# Nanobody mutations against Drosophila yakuba thioredoxin-2

Target, thioredoxin-2 from Drosophila yakuba: MVYQIKDKADLNGQLTKASGKLVVLDFFATWCGPCKMISPKLAELSTQYADTVVVLKVDVDECEDIAMEYNISSMPTFVFLKNGVKVEEFAGANAQRLEDVIKANI

Starting nanobody, numbered sequentially along the chain: EVQLVESGGGLVQPGGSLTLSCAASGFTGPITDAAWYRQAPGKKRELVAGIDDDGDTVYMDSVKGRFTISRDNAKNSVYLQMNSLRAEDTAVYYCAALSGILEMTLYWGQGTLVTVSS

Predicted complex (target, then binder):
Amino acid sequence: MVYQIKDKADLNGQLTKASGKLVVLDFFATWCGPCKMISPKLAELSTQYADTVVVLKVDVDECEDIAMEYNISSMPTFVFLKNGVKVEEFAGANAQRLEDVIKANI
Amino acid sequence: EVQLVESGGGLVQPGGSLTLSCAASGFTGPITDAAWYRQAPGKKRELVAGIDDDGDTVYMDSVKGRFTISRDNAKNSVYLQMNSLRAEDTAVYYCAALSGILEMTLYWGQGTLVTVSS
């Protein structure tokens, strides 16, 4: 279950709803090829771990304020939150690392 | 010393055309994914057009059909052909690109001014 964030208020609401779960923020741009390439794997992981993981996509051009807050300088960037606290962050379309980090934090 | 350098901006009448160029230097390989952004005085920077490593393109609605983004890998350059220019296209135009082997770092140019005025 992959949800695209509309704005900062929407992000805050989704984070509150996801209390107790691992949140994966996927920062992307519509012109980013690697971002598109990893998207199907992220959707698979979202479904596989639906009970324990929430995946939220953030378009850095539509949500510039959120991207600035997270200091995004590479894409895709994945930020992992648990109860509002960052537990991991990495950049790059690394499908194996994406799954490994999820497993380590659920 | 990685650099993106824009050129081709200037003063043009409504209905006119300009071609913006973005030359990449200091990169260890070709820039693969690139975009043009613009920022008018007092406004937020906005995505104008983008092109990915497969050559797929995206455009903001107000420029679709008038602007064309393209890439020349041999010259490590990105272009924005702007036709049927309007006053609202007046802005500083910025080139952005992703480059890297393991991690796609985002780079920005310094901007080139486009003024559309009678």
């Amino acid at each position: 279950m992959v949800y695209q964030i509309k704005d900062k208020a929407d992000l805050n609401g989704q984070l509150t709803k996801a209390s107790g779960k691992l949140v994966v923020l996927d920062f992307f741009a519509t012109w980013c090829g690697p971002c598109k390439m990893i998207s199907p794997k992220l959707a698979e992981l979202s479904t596989q771990y639906a009970d324990t993981v929430v995946v939220l996509k953030v378009d850095v051009d539509e949500c510039e304020d959120i991207a600035m807050e997270y200091n995004i300088s590479s894409m895709p960037t994945f930020v992992f939150l648990k109860n509002g606290v960052k537990v991991e962050e990495f950049a790059g379309a690394n499908a194996q690392r994406l799954e490994d980090v999820i497993k380590a934090n659920i | 010393e990685v650099q993106l350098v824009e050129s081709g901006g200037g003063l043009v009448q409504p209905g006119g055309s300009l071609t913006l160029s973005c030359a990449a230097s200091g990169f260890t390989g070709p820039i693969t994914d690139a975009a043009w952004y613009r920022q008018a005085p007092g406004k937020k920077r906005e995505l104008v057009a983008g092109i990915d490593d497969d050559g797929d393109t995206v455009y903001m609605d107000s420029v679709k059909g008038r602007f064309t983004i393209s890439r020349d890998n041999a010259k490590n350059s990105v272009y924005l052909q702007m036709n049927s220019l309007r006053a609202e296209d007046t802005a500083v135009y910025y080139c952005a690109a992703l480059s890297g082997i393991l991690e796609m770092t985002l780079y920005w140019g310094q901007g080139t001014l486009v003024t559309v005025s009678s």

All structures and binding outcomes here were computed rather than measured.

Mutant 1. With Asp33→Glu, Asp53→Tyr and Thr105→Asn, the nanobody ranked worse than the starting sequence. In CDR1, Asp33 had rested against target Trp31 and hydrogen-bonded to the backbone of target Gly33. The longer glutamate touched target Trp31, Cys32 and Gly33 but lost that bond, a plausible cost. Tyr53 and Asn105 offered little contact in return.

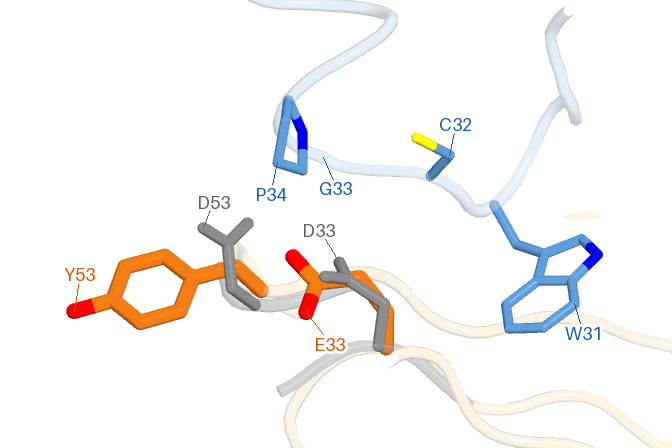
Asp33→Glu and Asp53→Tyr near target Trp31 to Pro34, with old side chains gray, new ones orange and target residues blue. Throughout, dashed lines are the polar contacts of just the one model drawn; the text counts only contacts that most of the models share.

Mutant 2. Ala97→Phe and Leu106→Asn, both in CDR3, sent computed binding down sharply. Leu106 had lain against target Trp31 while its backbone bonded to that of target Ser73, and Ala97 had only grazed the tryptophan. No reliable pose emerged, so the cause was uncertain, though a polar amide would probably cover an indole ring less well than leucine.

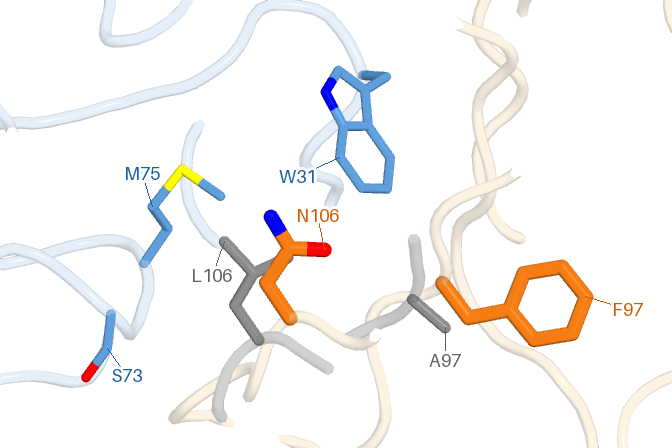
Leu106→Asn and Ala97→Phe with target Trp31, Ser73 and Met75.

Mutant 3. Predicted affinity fell with Ile51→Tyr, Val58→Asn and Ala97→Tyr. In CDR2, Asn58 replaced valine's packing against target Thr30 with a hydrogen bond, while both tyrosines stayed at the fringe of target Trp31. Other binder residues gained contacts, so the interface did not readily explain the decline.

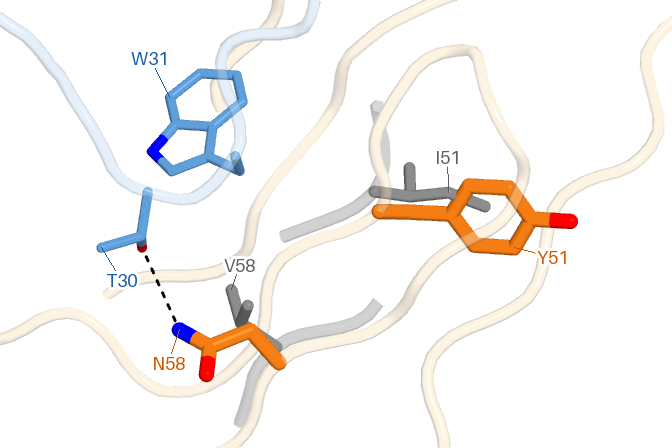
Val58→Asn and Ile51→Tyr beside target Thr30 and Trp31.

Mutant 4. The combination of Ala35→Phe, Ala96→Trp and Leu106→Thr ranked far worse. All three original side chains had touched target Trp31, and the mutant could not be placed with confidence. The two aromatics may have filled the space that the alanines had left for the target's ring.

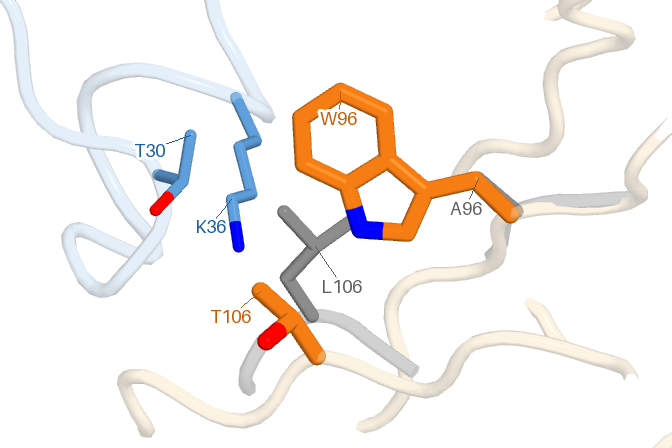
Leu106→Thr and Ala96→Trp near target Thr30 and Lys36, with the parent overlaid on the new pose.

Mutant 5. Asp33→Phe with Met104→Leu was predicted to diminish binding greatly. Met104 had packed against target Pro34 and paired its backbone with target Met75, while Asp33 had made a hydrogen bond that a phenylalanine side chain cannot. The modelled complex was unreliable, and the two effects could not be separated.

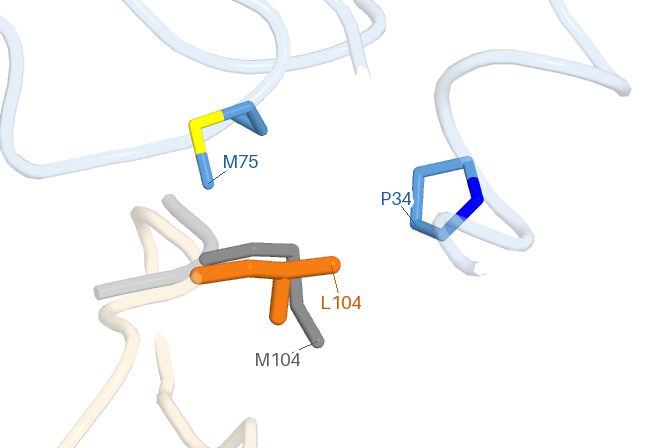
Met104→Leu with target Pro34 and Met75.

Mutant 6. Asp53→Asn, Leu102→Glu, Met104→Leu and Thr105→Lys together outperformed the start in silico and gave the new parent sequence. Leu104 preserved both the nonpolar contact with target Pro34 and the backbone bond to target Met75, which suggested that Phe33 had been the larger problem in mutant 5. Glu102 skirted target Gly92 and Ala93, Lys105 skirted target Ser73 and Ser74, and Asn53 had no lasting contact. No clear new interaction accounted for the gain.

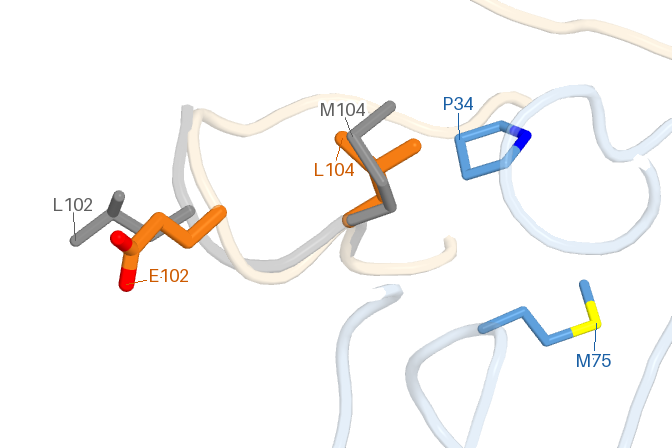
Met104→Leu and Leu102→Glu, shown with target Pro34 and Met75.

Mutant 7. Computed binding went up slightly with Asp54→Leu, Asp56→Ile and Thr57→Leu, and all three joined the parent sequence. Of these CDR2 positions only 56 approached the target, brushing Lys36 both before and after. Nearby, binder Asp52 gained packing against target Gly33, so the loop may have settled a little differently.

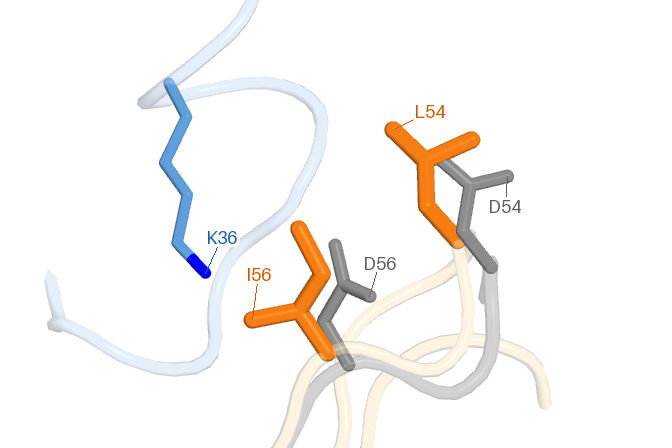
Asp56→Ile and Asp54→Leu with target Lys36.

Mutant 8. Asn53→Asp, Gly55→Asp, Leu104→Met and Lys105→Thr underperformed the parent sequence in silico. Three of these reversed changes from mutant 6. Met104 added packing against target Met75, but binder Glu103 lost its hydrogen bond to target Ser74 and its contact with target Ala91, and binder Asp52 drew away from target Gly33. Those losses may have outweighed the added packing.

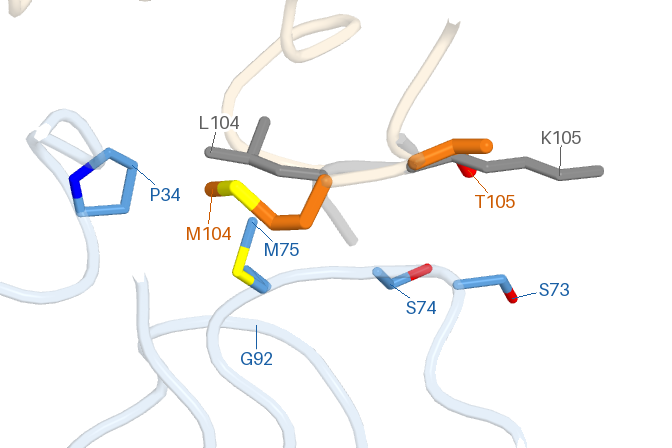
Leu104→Met and Lys105→Thr among target Pro34, Ser73, Ser74, Met75 and Gly92.

Mutant 9. Predicted affinity rose with Gly29→Tyr and Gly55→Asp, and this mutant became the parent sequence. Neither position held a stable target contact before or after. Elsewhere, binder Glu102 gained a hydrogen bond to target Asn94, while binder Leu98 lost contact with target Met75. Replacing flexible glycines may have steadied the loops, an indirect effect that could not be assigned to either mutation.

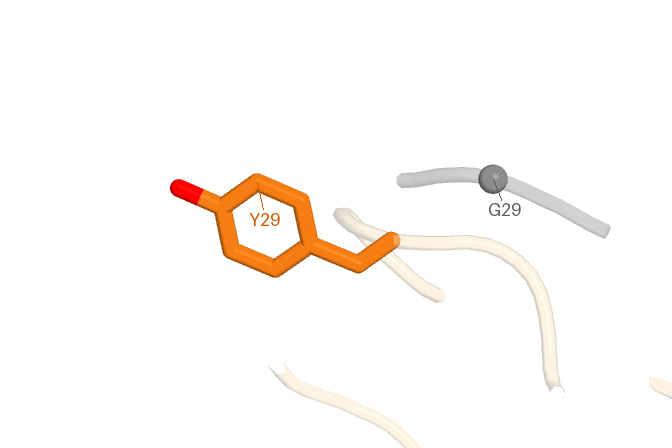
Gly29→Tyr, with no target residue near enough to be drawn.

Mutant 10. Thr32→Ser and Leu54→Arg left computed binding about level, and neither was kept. Position 32 stayed clear of the target. Arg54 reached target Met37, which leucine had not, but the salt bridge between binder Arg45 and target Glu64 disappeared. The gain and loss may have cancelled.

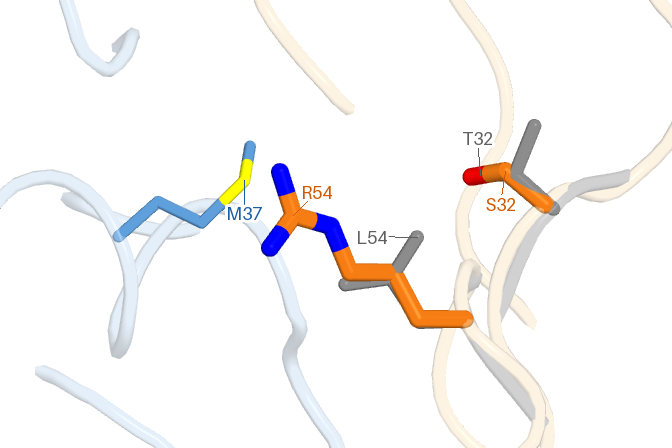
Leu54→Arg and Thr32→Ser with target Met37.

Mutant 11. With Asp33→His, Ala96→Phe and Leu98→Tyr, predicted affinity fell steeply. The original residues had all bordered target Trp31, with Leu98 also touching target Cys32. No trustworthy pose was found, but three new rings plausibly overcrowded the space around the tryptophan.

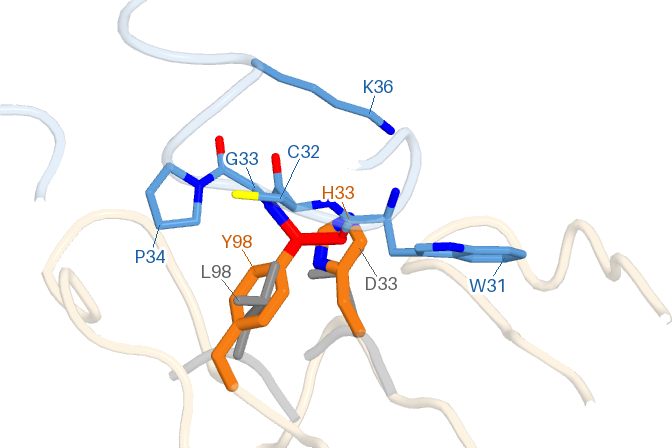
Leu98→Tyr and Asp33→His near target Trp31 to Pro34 and Lys36, with the parent overlaid on the new pose.

Mutant 12. Asp33→Phe, Ala97→Trp, Leu98→Val and Leu104→Tyr ranked far below the parent sequence. Phe33 lacked the bond to target Gly33, Val98 no longer reached target Cys32, and Trp97 had no stable contact. Tyr104 kept its backbone bond and spread onto target Trp31 and Cys32. The pose shifted, separating binder Ala35 and Tyr37 from target Trp31. A new salt bridge from binder Lys44 to target Asp65 apparently could not offset this disruption.

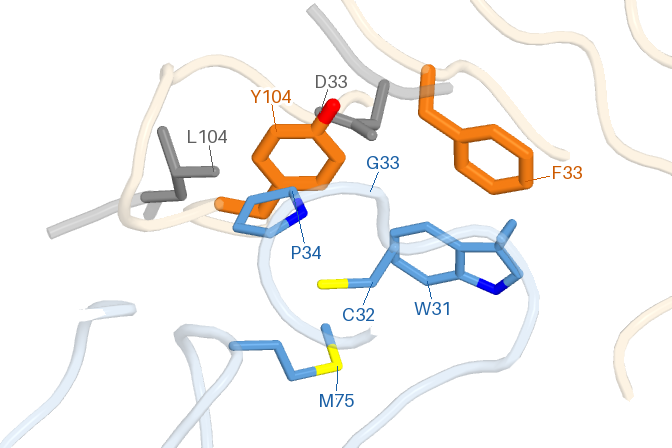
Leu104→Tyr and Asp33→Phe with target Trp31 to Pro34 and Met75.

Mutant 13. Computed binding dropped a long way with Leu98→Val, Leu104→Val and Lys105→Tyr. The leucines had covered target Trp31, Cys32 and Pro34, whereas Lys105 had been peripheral. Valine is shorter and branches next to the backbone, so it may have fitted this nonpolar patch poorly, though the pose was too uncertain to tell.

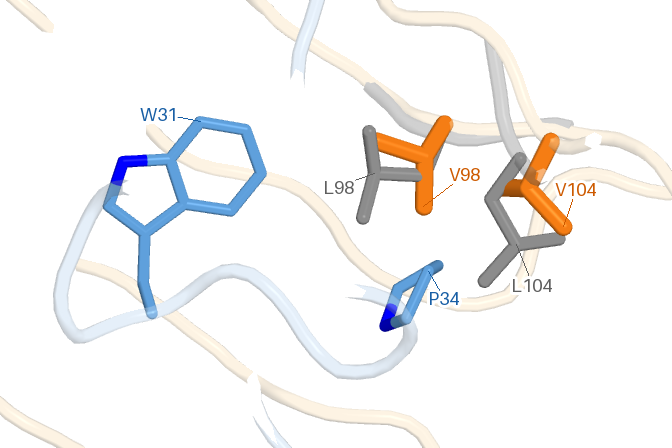
Leu104→Val and Leu98→Val near target Trp31 and Pro34, with the parent overlaid on the new pose.

Mutant 14. Ile51→Leu and Ala97→Trp were predicted to diminish binding severely. Both positions remained marginal to target Trp31, and the only contact lost was between binder Leu106 and target Met75, which seemed little for so large a fall. Every mutant with an aromatic at 97 had fared poorly, hinting that bulk there disturbed CDR3, although it was never tested alone.

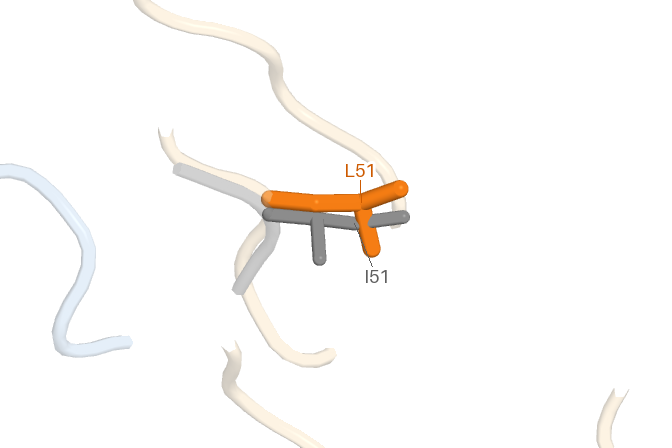
Ile51→Leu, with no target residue within drawing range.

Mutant 15. The set Asp52→Gln, Leu98→Val, Glu103→Phe and Leu104→His underperformed by a wide margin in silico. Gln52 traded the salt bridge with target Lys36 for hydrogen bonds to the backbone of target Thr30 and Trp31. Phe103 lost the bond to target Ser74, and Val98 lost target Cys32. His104 gained contacts with target Met75, Pro76, Gly92 and Ala93, but the binder's links to target Glu64 and Asn94 broke. The new contacts seemed a poor exchange for those made by charged side chains.

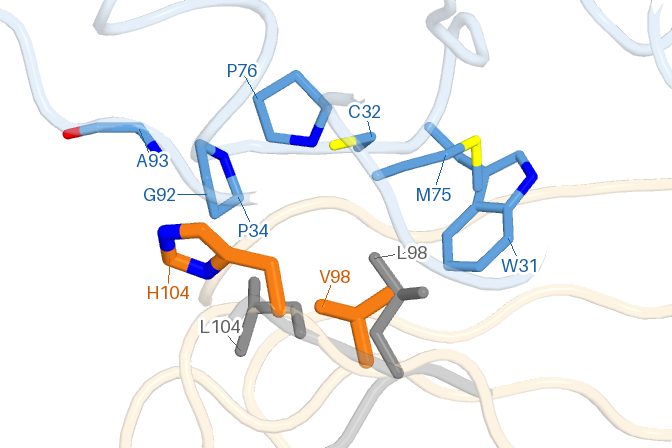
Leu104→His and Leu98→Val among target Trp31, Cys32, Pro34, Met75, Pro76, Gly92 and Ala93.

Mutant 16. Ala34→Trp, Glu102→Lys and Leu106→Thr brought a large fall in predicted affinity. Thr106 retained the backbone bond to target Ser73 but lost leucine's packing against target Trp31 and Met75, suggesting that the side chain mattered too. Lys102 did not bond to target Asn94, and Trp34 hardly met the target. Binder Asp52 also lost its packing against target Gly33 and Lys36.

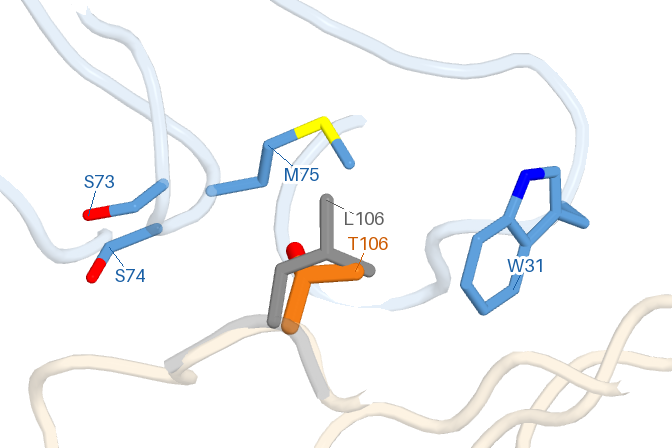
Leu106→Thr with target Trp31, Ser73, Ser74 and Met75.

Mutant 17. Carrying Asp33→Trp, Ala96→Arg, Glu102→Ser and Leu106→Ser, the nanobody ranked far worse. Positions 33, 96 and 106 had helped enclose target Trp31, and Glu102 had bonded to target Asn94. No dependable complex was predicted. Added bulk at 33 and 96 and lost nonpolar surface at 106 were all possible causes.

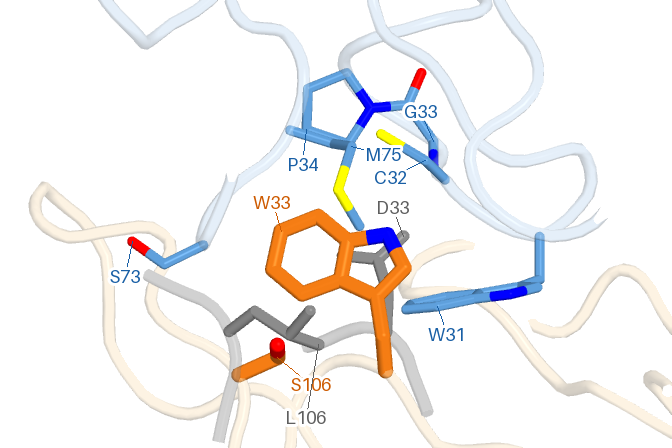
Asp33→Trp and Leu106→Ser with target Trp31 to Pro34, Ser73 and Met75.

The best design was mutant 9, which ranked far better than the start. It carried Gly29→Tyr, Asp53→Asn, Asp54→Leu, Gly55→Asp, Asp56→Ile, Thr57→Leu, Leu102→Glu, Met104→Leu and Thr105→Lys, and its interface was predicted with confidence.

Final sequence: EVQLVESGGGLVQPGGSLTLSCAASGFTYPITDAAWYRQAPGKKRELVAGIDNLDILVYMDSVKGRFTISRDNAKNSVYLQMNSLRAEDTAVYYCAALSGIEELKLYWGQGTLVTVSS

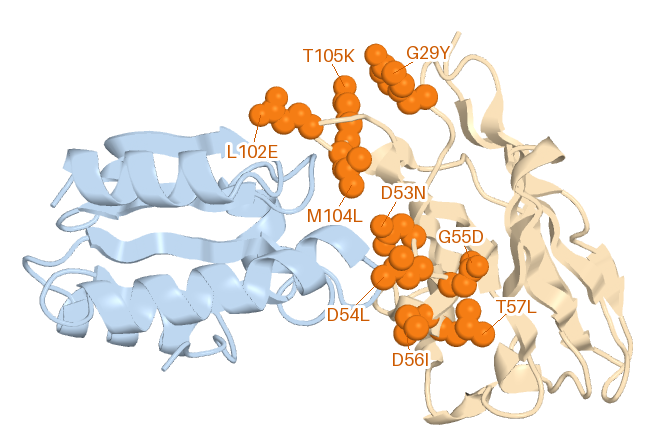
The final complex, with the target pale blue, the binder pale orange and side chains that differ from the start as orange spheres.

The predictions favored a binder that enclosed target Trp31 without crowding it. That meant small alanines at binder positions 35 and 96, leucines at 47, 98 and 106, and Tyr37 hydrogen-bonding to target Trp31 and Asp61. In CDR3, Leu104 covered target Pro34, and the backbones of 104 and 106 paired with target Met75 and Ser73. Around this core, the favored design linked binder Asp33 to target Gly33, Asp52 to target Lys36, Glu103 to target Ser74, Glu102 to target Asn94 and Arg45 to target Glu64.

Predicted gains came from mutants that preserved the core and mostly altered loop positions at or beyond its edge. The predictions disfavored mutants with bulky residues at 33, 35, 96 or 97, shorter or polar replacements for the CDR3 leucines, or loss of the acids at 52 and 103. Since every mutant combined several mutations, these preferences at single positions remained inferences.